# Tuning a nanobody against the helices of a bacterial RNA-binding protein

A methionine sits at the end of a helix, just before the chain turns through a glycine, with greasy side chains from neighbouring helices nearby. It marks our site on the target, an RNA-binding protein (possibly a single domain of one) from an unclassified member of the Flavobacteriaceae. The structures and binding changes described here were all computed, not measured.

Target: MSDEAKKIKSILGEFISKNALTDGIDSARIQESWRELMGENIDAYTKKISLQQDILVVKLTSSILRQELSYGKDKIIEMINESLGKDKVRDIRFV

Starting nanobody: DVQLVESGGGLVQPGGSLRLSCAASESTLGKNSNAWYRQGPGEQRELVAVIFAGGITIYADSVKGRFTISRDNAKNMVYLLMSNLRPEDTAVYYCNRPGSDPWGQGTQVTVSS

This is the structural model for those sequences.
């Protein structure tokens, strides 16, 4: 394997690691802002928040709350993306 | 446990206006989301409006453009300003936090000619 092929392989590995770190940072920022944006009562019903590419998956312990928040999906998405400073989240799945 | 007490209901003619009030027992409104719900005769309770801790508001389609939810943290009050009222808005109105199980007695709004 040539020295050029080793260099390309190493550059690709760094690129992949940086993108994974960036996605992890975005997910953590969303989790930190969730309580401030949605409030303590909704946060108390929130079991898990995960960002899967551009879909935010929010696990709630209340079926009524899942239904109520689904009504305002678009406004919630707008609020989260404004908090991130970029258009990262395209959709929310309440589970 | 925070107690939320509804008031301001009454009898009003179609096209009229009414402001409902929700008094909180403690000064924690700014850290929580608050909502108004209603239950008409023989109907299931439905969400009317939400004000999130972050200040964003959401409305049911049936009331959008006619109702306004607002909050005054200094007075520990949440309000629902209802305009252009219709007979279909006749219901008991409840103030609660989204997802909370304990409900107050509500305040009756009757829209009738």
């Amino acid at each position: 394997m040539s020295d050029e092929a080793k260099k390309i392989k190493s550059i690709l590995g760094e690129f992949i690691s940086k993108n994974a770190l960036t996605d992890g940072i975005d997910s953590a920022r969303i989790q930190e802002s969730w309580r401030e944006l949605m409030g303590e009562n909704i946060d108390a019903y929130t079991k898990k928040i995960s960002l899967q590419q551009d879909i935010l998956v929010v696990k709630l312990t209340s079926s009524i709350l899942r239904q109520e928040l689904s009504y305002g999906k678009d406004k919630i998405i707008e609020m989260i993306n404004e908090s991130l400073g970029k258009d990262k989240v395209r959709d929310i799945r309440f589970v | 446990d925070v107690q939320l007490v509804e008031s301001g209901g009454g009898l009003v003619q179609p096209g009229g206006s009414l402001r409902l009030s929700c008094a909180a027992s403690e000064s924690t409104l700014g850290k929580n989301s608050n909502a108004w719900y209603r239950q008409g005769p023989g109907e299931q309770r439905e969400l009317v409006a939400v004000i999130f801790a972050g200040g964003i508001t959401i409305y049911a389609d049936s009331v959008k453009g006619r109702f306004t939810i607002s909050r005054d943290n200094a007075k520990n009050m949440v309000y629902l300003l209802m305009s252009n009222l219709r007979p279909e808005d006749t219901a008991v109105y409840y103030c609660n936090r989204p997802g909370s199980d304990p409900w107050g007695q509500g305040t009756q709004v009757t829209v009738s000619s």

Numbering runs sequentially along each chain, with no antibody scheme. In the starting model, the nanobody's CDR1 hydrogen-bonded to the target's turn, from Met38 to Asn41. CDR2 covered a hydrophobic patch, and CDR3 reached the target's Asn41 and Tyr45. Every substitution was made in the nanobody, on the running best.

## Round 1

Phe52Val + Ala53Gln was predicted to diminish binding sharply. In CDR2, Phe52 had rested against the target's Met38, Ile42, Leu69 and Ile76, while Ala53 only grazed the turn. The variant had no reliable pose. Valine may be too short to fill that patch, though the glutamine could share the blame.

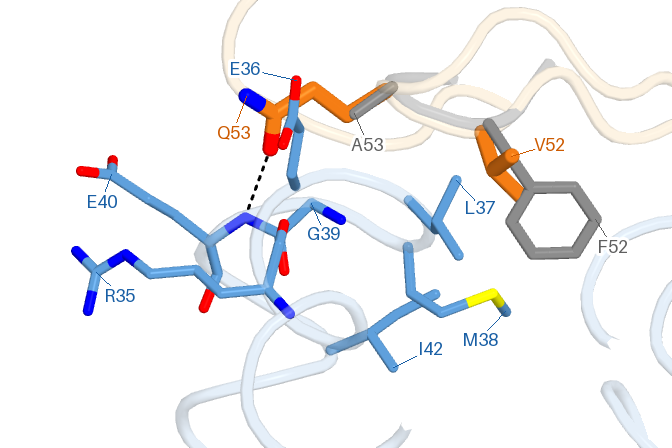
Phe52Val + Ala53Gln near the target's Leu37, Met38 and Ile42, with old side chains gray, new ones orange and target residues blue. Only one of the repeated predictions is pictured each time, with dashes for its possible hydrogen bonds; the description keeps to bonds found in a majority of the models.

## Round 2

With Phe52Trp + Tyr59Ile + Arg97Ile + Gly99Ser, predicted binding fell steeply, and the model could not place the nanobody with confidence. Tryptophan may have crowded the patch. However, CDR3 also gave up the arginine that lay against the target's Asn41 and the glycine whose backbone bonded to Tyr45.

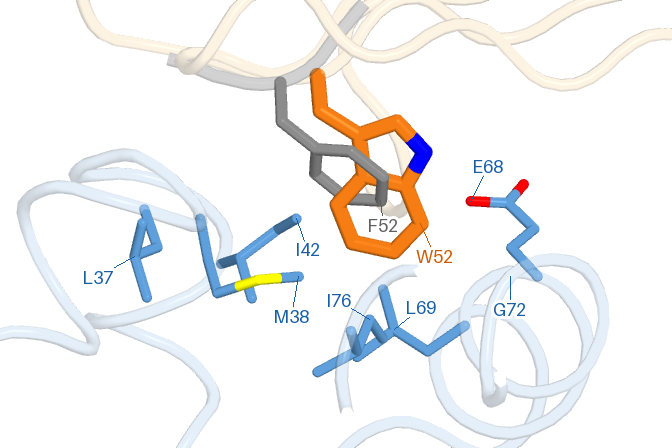
Phe52Trp among the target's Met38, Ile42, Leu69 and Ile76.

## Round 3

Ala53Arg + Ser100Asp was predicted to boost binding and became the running best. Where alanine had hardly made contact, Arg53 lay against the target's Glu36 and Gly39 and formed a backbone hydrogen bond with Leu37. In CDR3, Asp100 turned a glancing contact with the target's Tyr45 into a hydrogen bond, a natural pairing of carboxylate and hydroxyl. Either change could explain the gain.

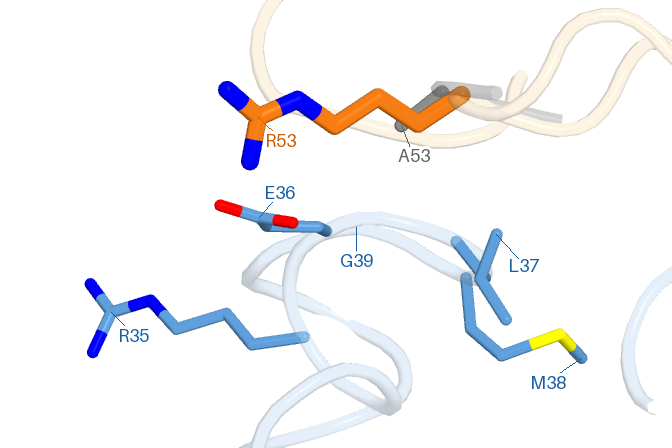
Ala53Arg beside the target's Glu36, Leu37 and Gly39.

## Round 4

Asn32Gln + Tyr59Ile + Gly99Tyr + Asp100Ile greatly diminished predicted binding, leaving no trustworthy pose. In CDR1, Asn32 had bonded to the backbone of the target's Glu40 and Asn41, and glutamine may overshoot those partners. Both residues that had bonded to Tyr45 were replaced too.

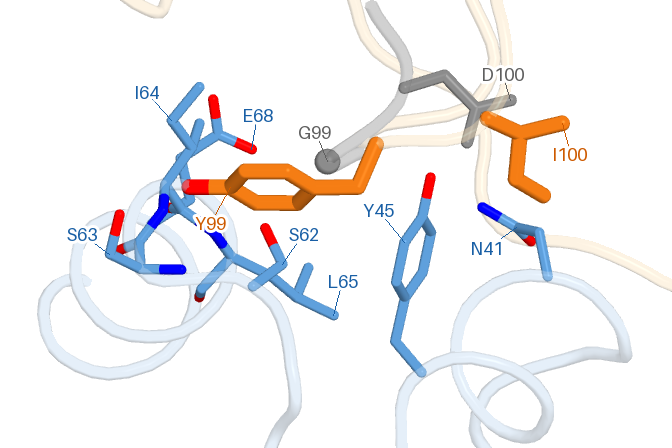
Gly99Tyr + Asp100Ile, laid onto the earlier pose, near the target's Asn41, Tyr45 and Leu65.

## Round 5

Phe52Ile + Tyr59Val + Pro98Thr + Gly99Lys was predicted to diminish binding severely, and no convincing complex emerged. Isoleucine is greasy but lacks the broad face of Phe52, which by now also touched the target's Met79. Losing Pro98, which had nestled against the target's Ile42, may have added to the cost.

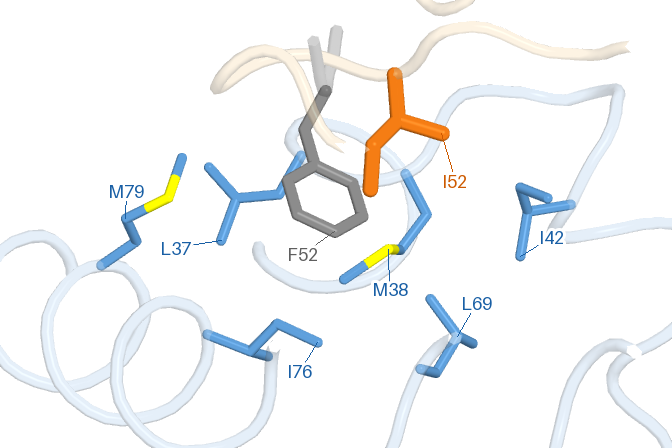
Phe52Ile facing the target's Met38, Ile42, Ile76 and Met79.

## Round 6

For Lys31His + Asn32Leu + Thr57Asp, the prediction was a large drop in binding. His31 kept the backbone bond to the target's Glu40 but lost lysine's packing there. Leu32 still touched Asn41, yet its hydrocarbon side chain could not reproduce asparagine's hydrogen bonds. Position 57 stayed marginal, so the weakened hold on the turn is the likelier cause.

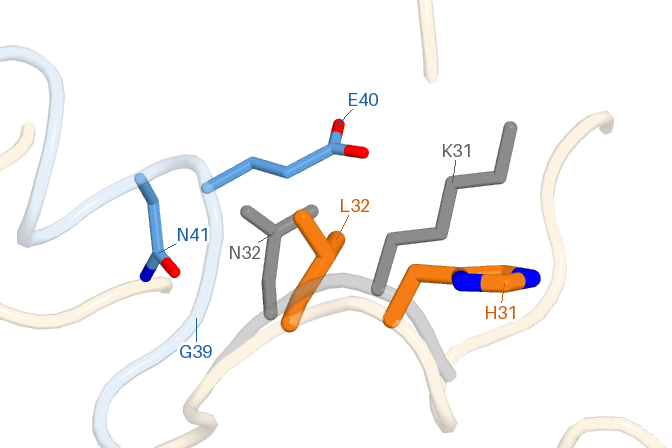
Asn32Leu + Lys31His beside the target's Gly39, Glu40 and Asn41.

## Round 7

Ile56Glu + Asp101Asn was predicted to diminish binding markedly. Ile56 in CDR2 had leaned on the target's Lys75 and Met79, whereas Asp101 in CDR3 had no steady partner. With no dependable pose for the variant, the contacts cannot tell us which substitution mattered.

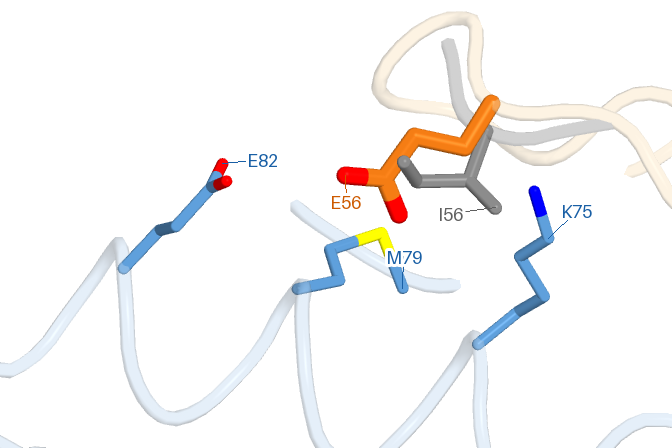
Ile56Glu, laid onto the earlier pose, near the target's Lys75, Met79 and Glu82.

## Round 8

Predicted binding dropped heavily with Asn32Tyr + Ser33Thr + Ile56Ser + Gly99Pro, and the pose became uncertain. Asn32 and Ser33 had both bonded to the backbone of the target's turn, the serine at Met38, and bulkier residues may not fit there. Proline also restricts the backbone at position 99 and removes its amide hydrogen.

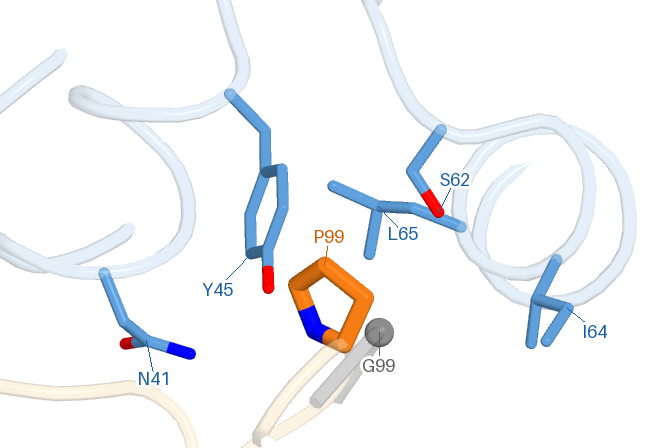
Gly99Pro, laid onto the earlier pose, near the target's Asn41, Tyr45 and Leu65.

## Round 9

Ser33Gly + Phe52Leu + Gly54Glu + Gly99Pro strongly diminished predicted binding and gave no settled pose. It removed both the hydroxyl that bonded to the target's Met38 and the ring that covered the patch. It also put an acid at position 54, whose backbone had bonded to the target's Leu37, next to the acidic Glu36.

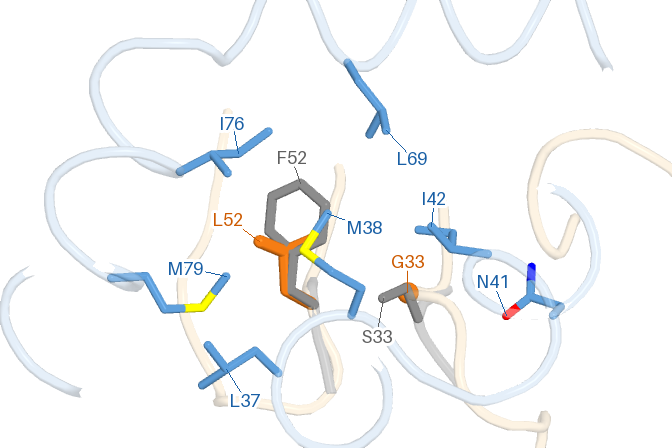
Phe52Leu + Ser33Gly, laid onto the earlier pose, near the target's Met38, Asn41 and Ile42.

## Round 10

Arg53Ala + Ile56Glu + Tyr59Phe + Pro98Trp was predicted to boost binding, making it the new running best. Proline had touched the target's Ile42 and bonded to Asn41 through its backbone. Trp98 spread across Ile42, Glu68 and Leu69 and hydrogen-bonded to Glu68. An indole suits such a spot, offering a wide greasy face and a donor for the acid.

Glu56 formed a salt bridge with the target's Lys75 and kept contact with Met79, though it sat near the like-charged Glu82. Its presence here shows that round 7 had not ruled it out. Phe59 gained a backbone bond to the target's Tyr71, and Phe52 traded Leu69 for Lys75. These gains apparently outweighed losing Arg53's contacts and Gly99's bond to Tyr45.

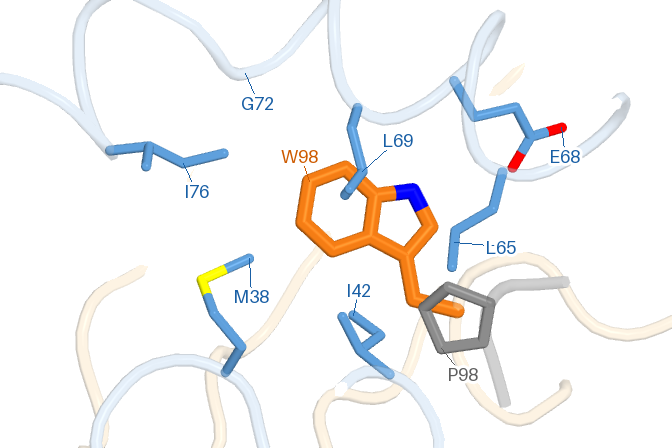
Pro98Trp among the target's Met38, Ile42, Glu68 and Leu69.

## Round 11

Phe59Leu + Arg97Lys + Gly99Leu was predicted to diminish binding drastically, with no credible pose. Lysine keeps arginine's charge but lacks its flat tip, which may matter against the target's Asn41. Gly99 had only skimmed the target's Leu65 and Glu68, so its value might lie in letting CDR3 bend.

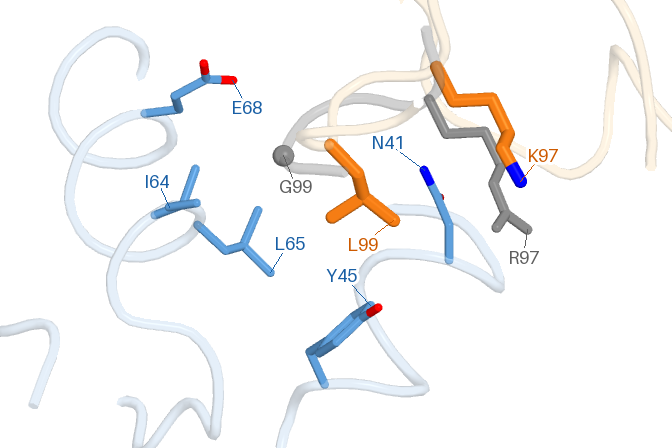
Gly99Leu + Arg97Lys near the target's Asn41, Tyr45, Leu65 and Glu68.

## Round 12

Ser33Tyr + Ile58Phe + Arg97Pro brought a steep predicted loss of binding, and the model found no firm placement. Rings replaced the small serine bonded to the target's Met38 and the isoleucine resting on Lys75, so crowding is plausible. Proline, meanwhile, could hardly mimic arginine against Asn41.

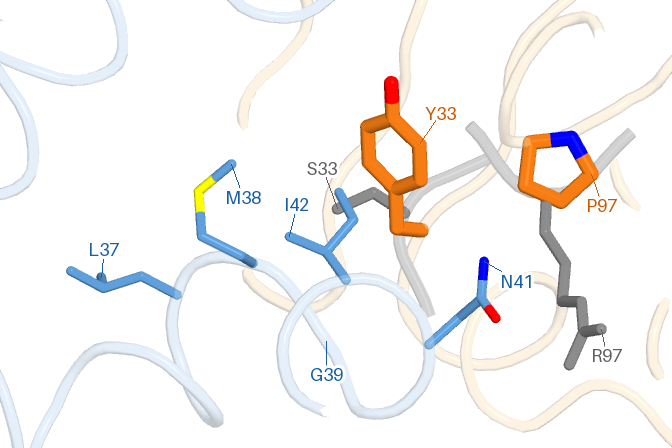
Ser33Tyr + Arg97Pro, laid onto the earlier pose, near the target's Met38 and Asn41.

## Round 13

Asn32Asp + Gly54Lys + Asp101Ser boosted predicted binding and was carried forward. In the running best, Asn32 had bonded only to the backbone of the target's Asn41. Asp32 reached Glu40 as well, plausibly because backbone amides at the start of a helix welcome a small acid. Lys54 settled against the target's Leu37, which glycine had only brushed, and Ser101 had no steady partner. Trp98 also gained the target's Met38, while Asp100 lost its bond to Tyr45. The credit cannot be assigned to one substitution.

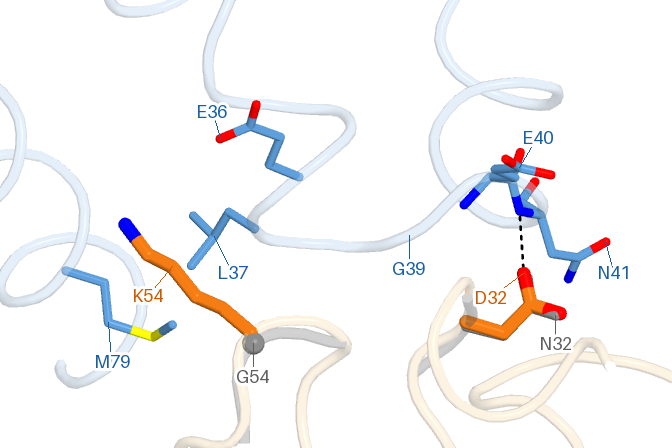
Asn32Asp + Gly54Lys near the target's Leu37, Glu40 and Asn41.

## Round 14

Asp32Trp + Ser33Arg was predicted to diminish binding sharply, and no reliable complex formed in the model. Both original residues had bonded directly to the backbone of the target's turn. Such a close approach probably leaves little room for large side chains.

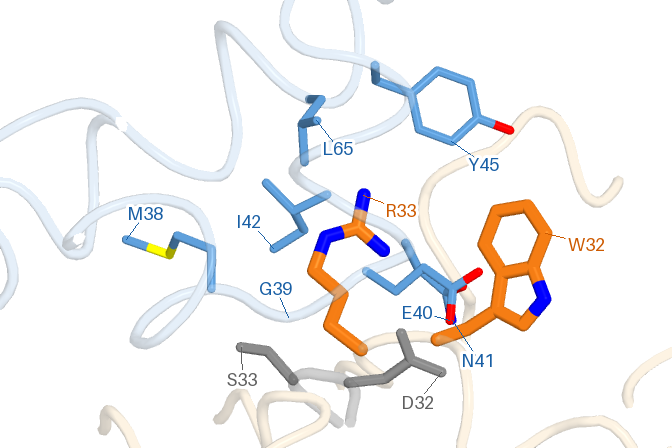
Ser33Arg + Asp32Trp against the target's Met38, Glu40 and Asn41.

## Round 15

With Ser33Asn + Phe59Gln, predicted binding fell a long way. Asn33 bonded to the backbone of the target's Leu37 instead of Met38, and both Lys31 and Asp32 let go of Glu40. Position 59 went from a faint touch on the target's Tyr71 to no steady contact. The longer residue at 33 seems to have shifted CDR1.

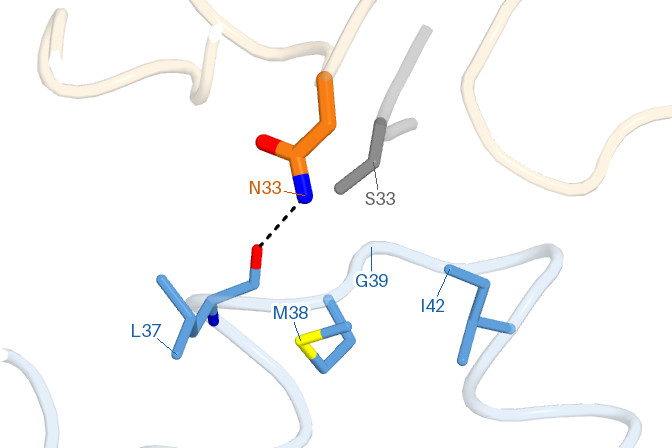
Ser33Asn beside the target's Leu37, Met38 and Gly39.

## Round 16

Ser33Asn + Gly99Ser was predicted to diminish binding substantially. This time Asn33 reached the target's Met38, but serine's backbone-to-backbone bond was gone. So were Ala53's bond to the target's Leu37, Trp98's bond to Glu68 and Lys31's packing on Glu40. Ser99 stayed as peripheral as glycine. Together with round 15, this casts suspicion on Asn33, although it was never tested alone.

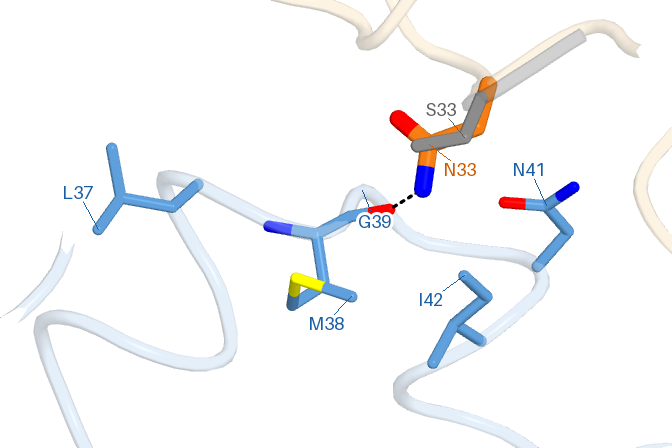
Ser33Asn near the target's Met38, Asn41 and Ile42.

## Round 17

Asp32Asn + Trp98Pro + Asp100Gly diminished predicted binding, though less severely. Asn32 preserved the bonds to the target's Glu40 and Asn41, and position 100 had been making little contact anyway. Pro98 touched only Ile42, giving up tryptophan's reach to Met38, Glu68 and Leu69. That lost coverage is the likeliest explanation, despite some new backbone bonds elsewhere.

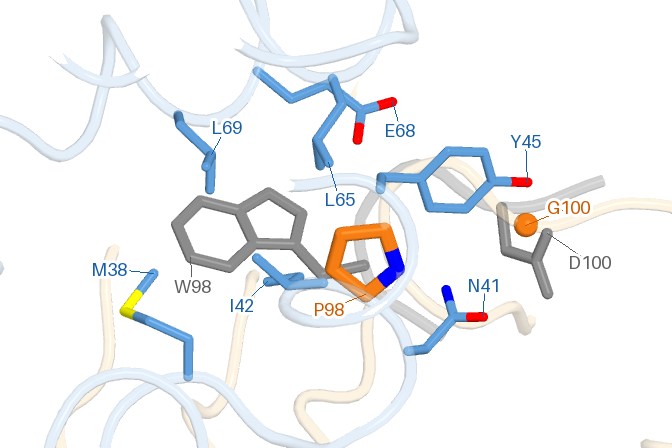
Trp98Pro + Asp100Gly near the target's Ile42, Tyr45, Glu68 and Leu69.

## Round 18

Asp32His + Trp98Pro + Asp100Gly was predicted to diminish binding greatly. His32 lay against the target's Glu40 and Asn41 without hydrogen-bonding to them, and Pro98 hardly reached the target. This variant differed from round 17 only at position 32, so the deeper loss traces to histidine in place of asparagine, probably through those missing bonds.

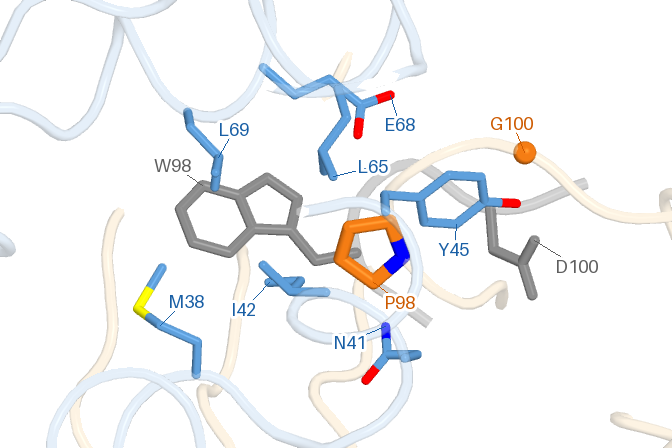
Trp98Pro + Asp100Gly near the target's Asn41, Tyr45, Leu65 and Glu68.

## What the target wants

The best design came from round 13 and was predicted to bind far better than the start, with a confidently modelled interface. It carried Asn32Asp + Gly54Lys + Ile56Glu + Tyr59Phe + Pro98Trp + Ser100Asp + Asp101Ser.

Final nanobody: DVQLVESGGGLVQPGGSLRLSCAASESTLGKDSNAWYRQGPGEQRELVAVIFAKGETIFADSVKGRFTISRDNAKNMVYLLMSNLRPEDTAVYYCNRWGDSPWGQGTQVTVSS

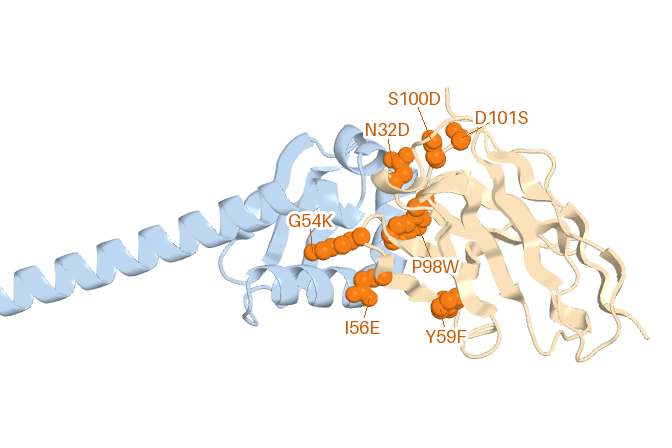
The final complex, with the target pale blue, the nanobody pale orange and side chains that differ from the start as orange spheres.

The predictions favor small polar residues against the backbone of the target's turn: aspartate or asparagine at nanobody position 32 and serine at 33. Beside them, Lys31 held the target's Glu40 and Arg97 lay against Asn41.

They also favor aromatic cover for the hydrophobic patch. The nanobody's Phe52 spanned the target's Met38, Lys75, Ile76 and Met79, while Trp98 covered Met38, Ile42 and Leu69 and bonded to Glu68. At the edges, Lys54 rested on the target's Leu37, and Glu56 on Met79, without its earlier salt bridge. Ile58 and framework Leu47 met the target's Tyr71, and framework Tyr37 bonded to Glu68.

The predictions argue against bulky or greasy residues at nanobody positions 32 and 33, and against returning to proline at 98. Every variant that replaced Phe52, Arg97 or Gly99 also fared much worse, but always alongside other substitutions, so keeping those residues is a sensible default and not a proven rule.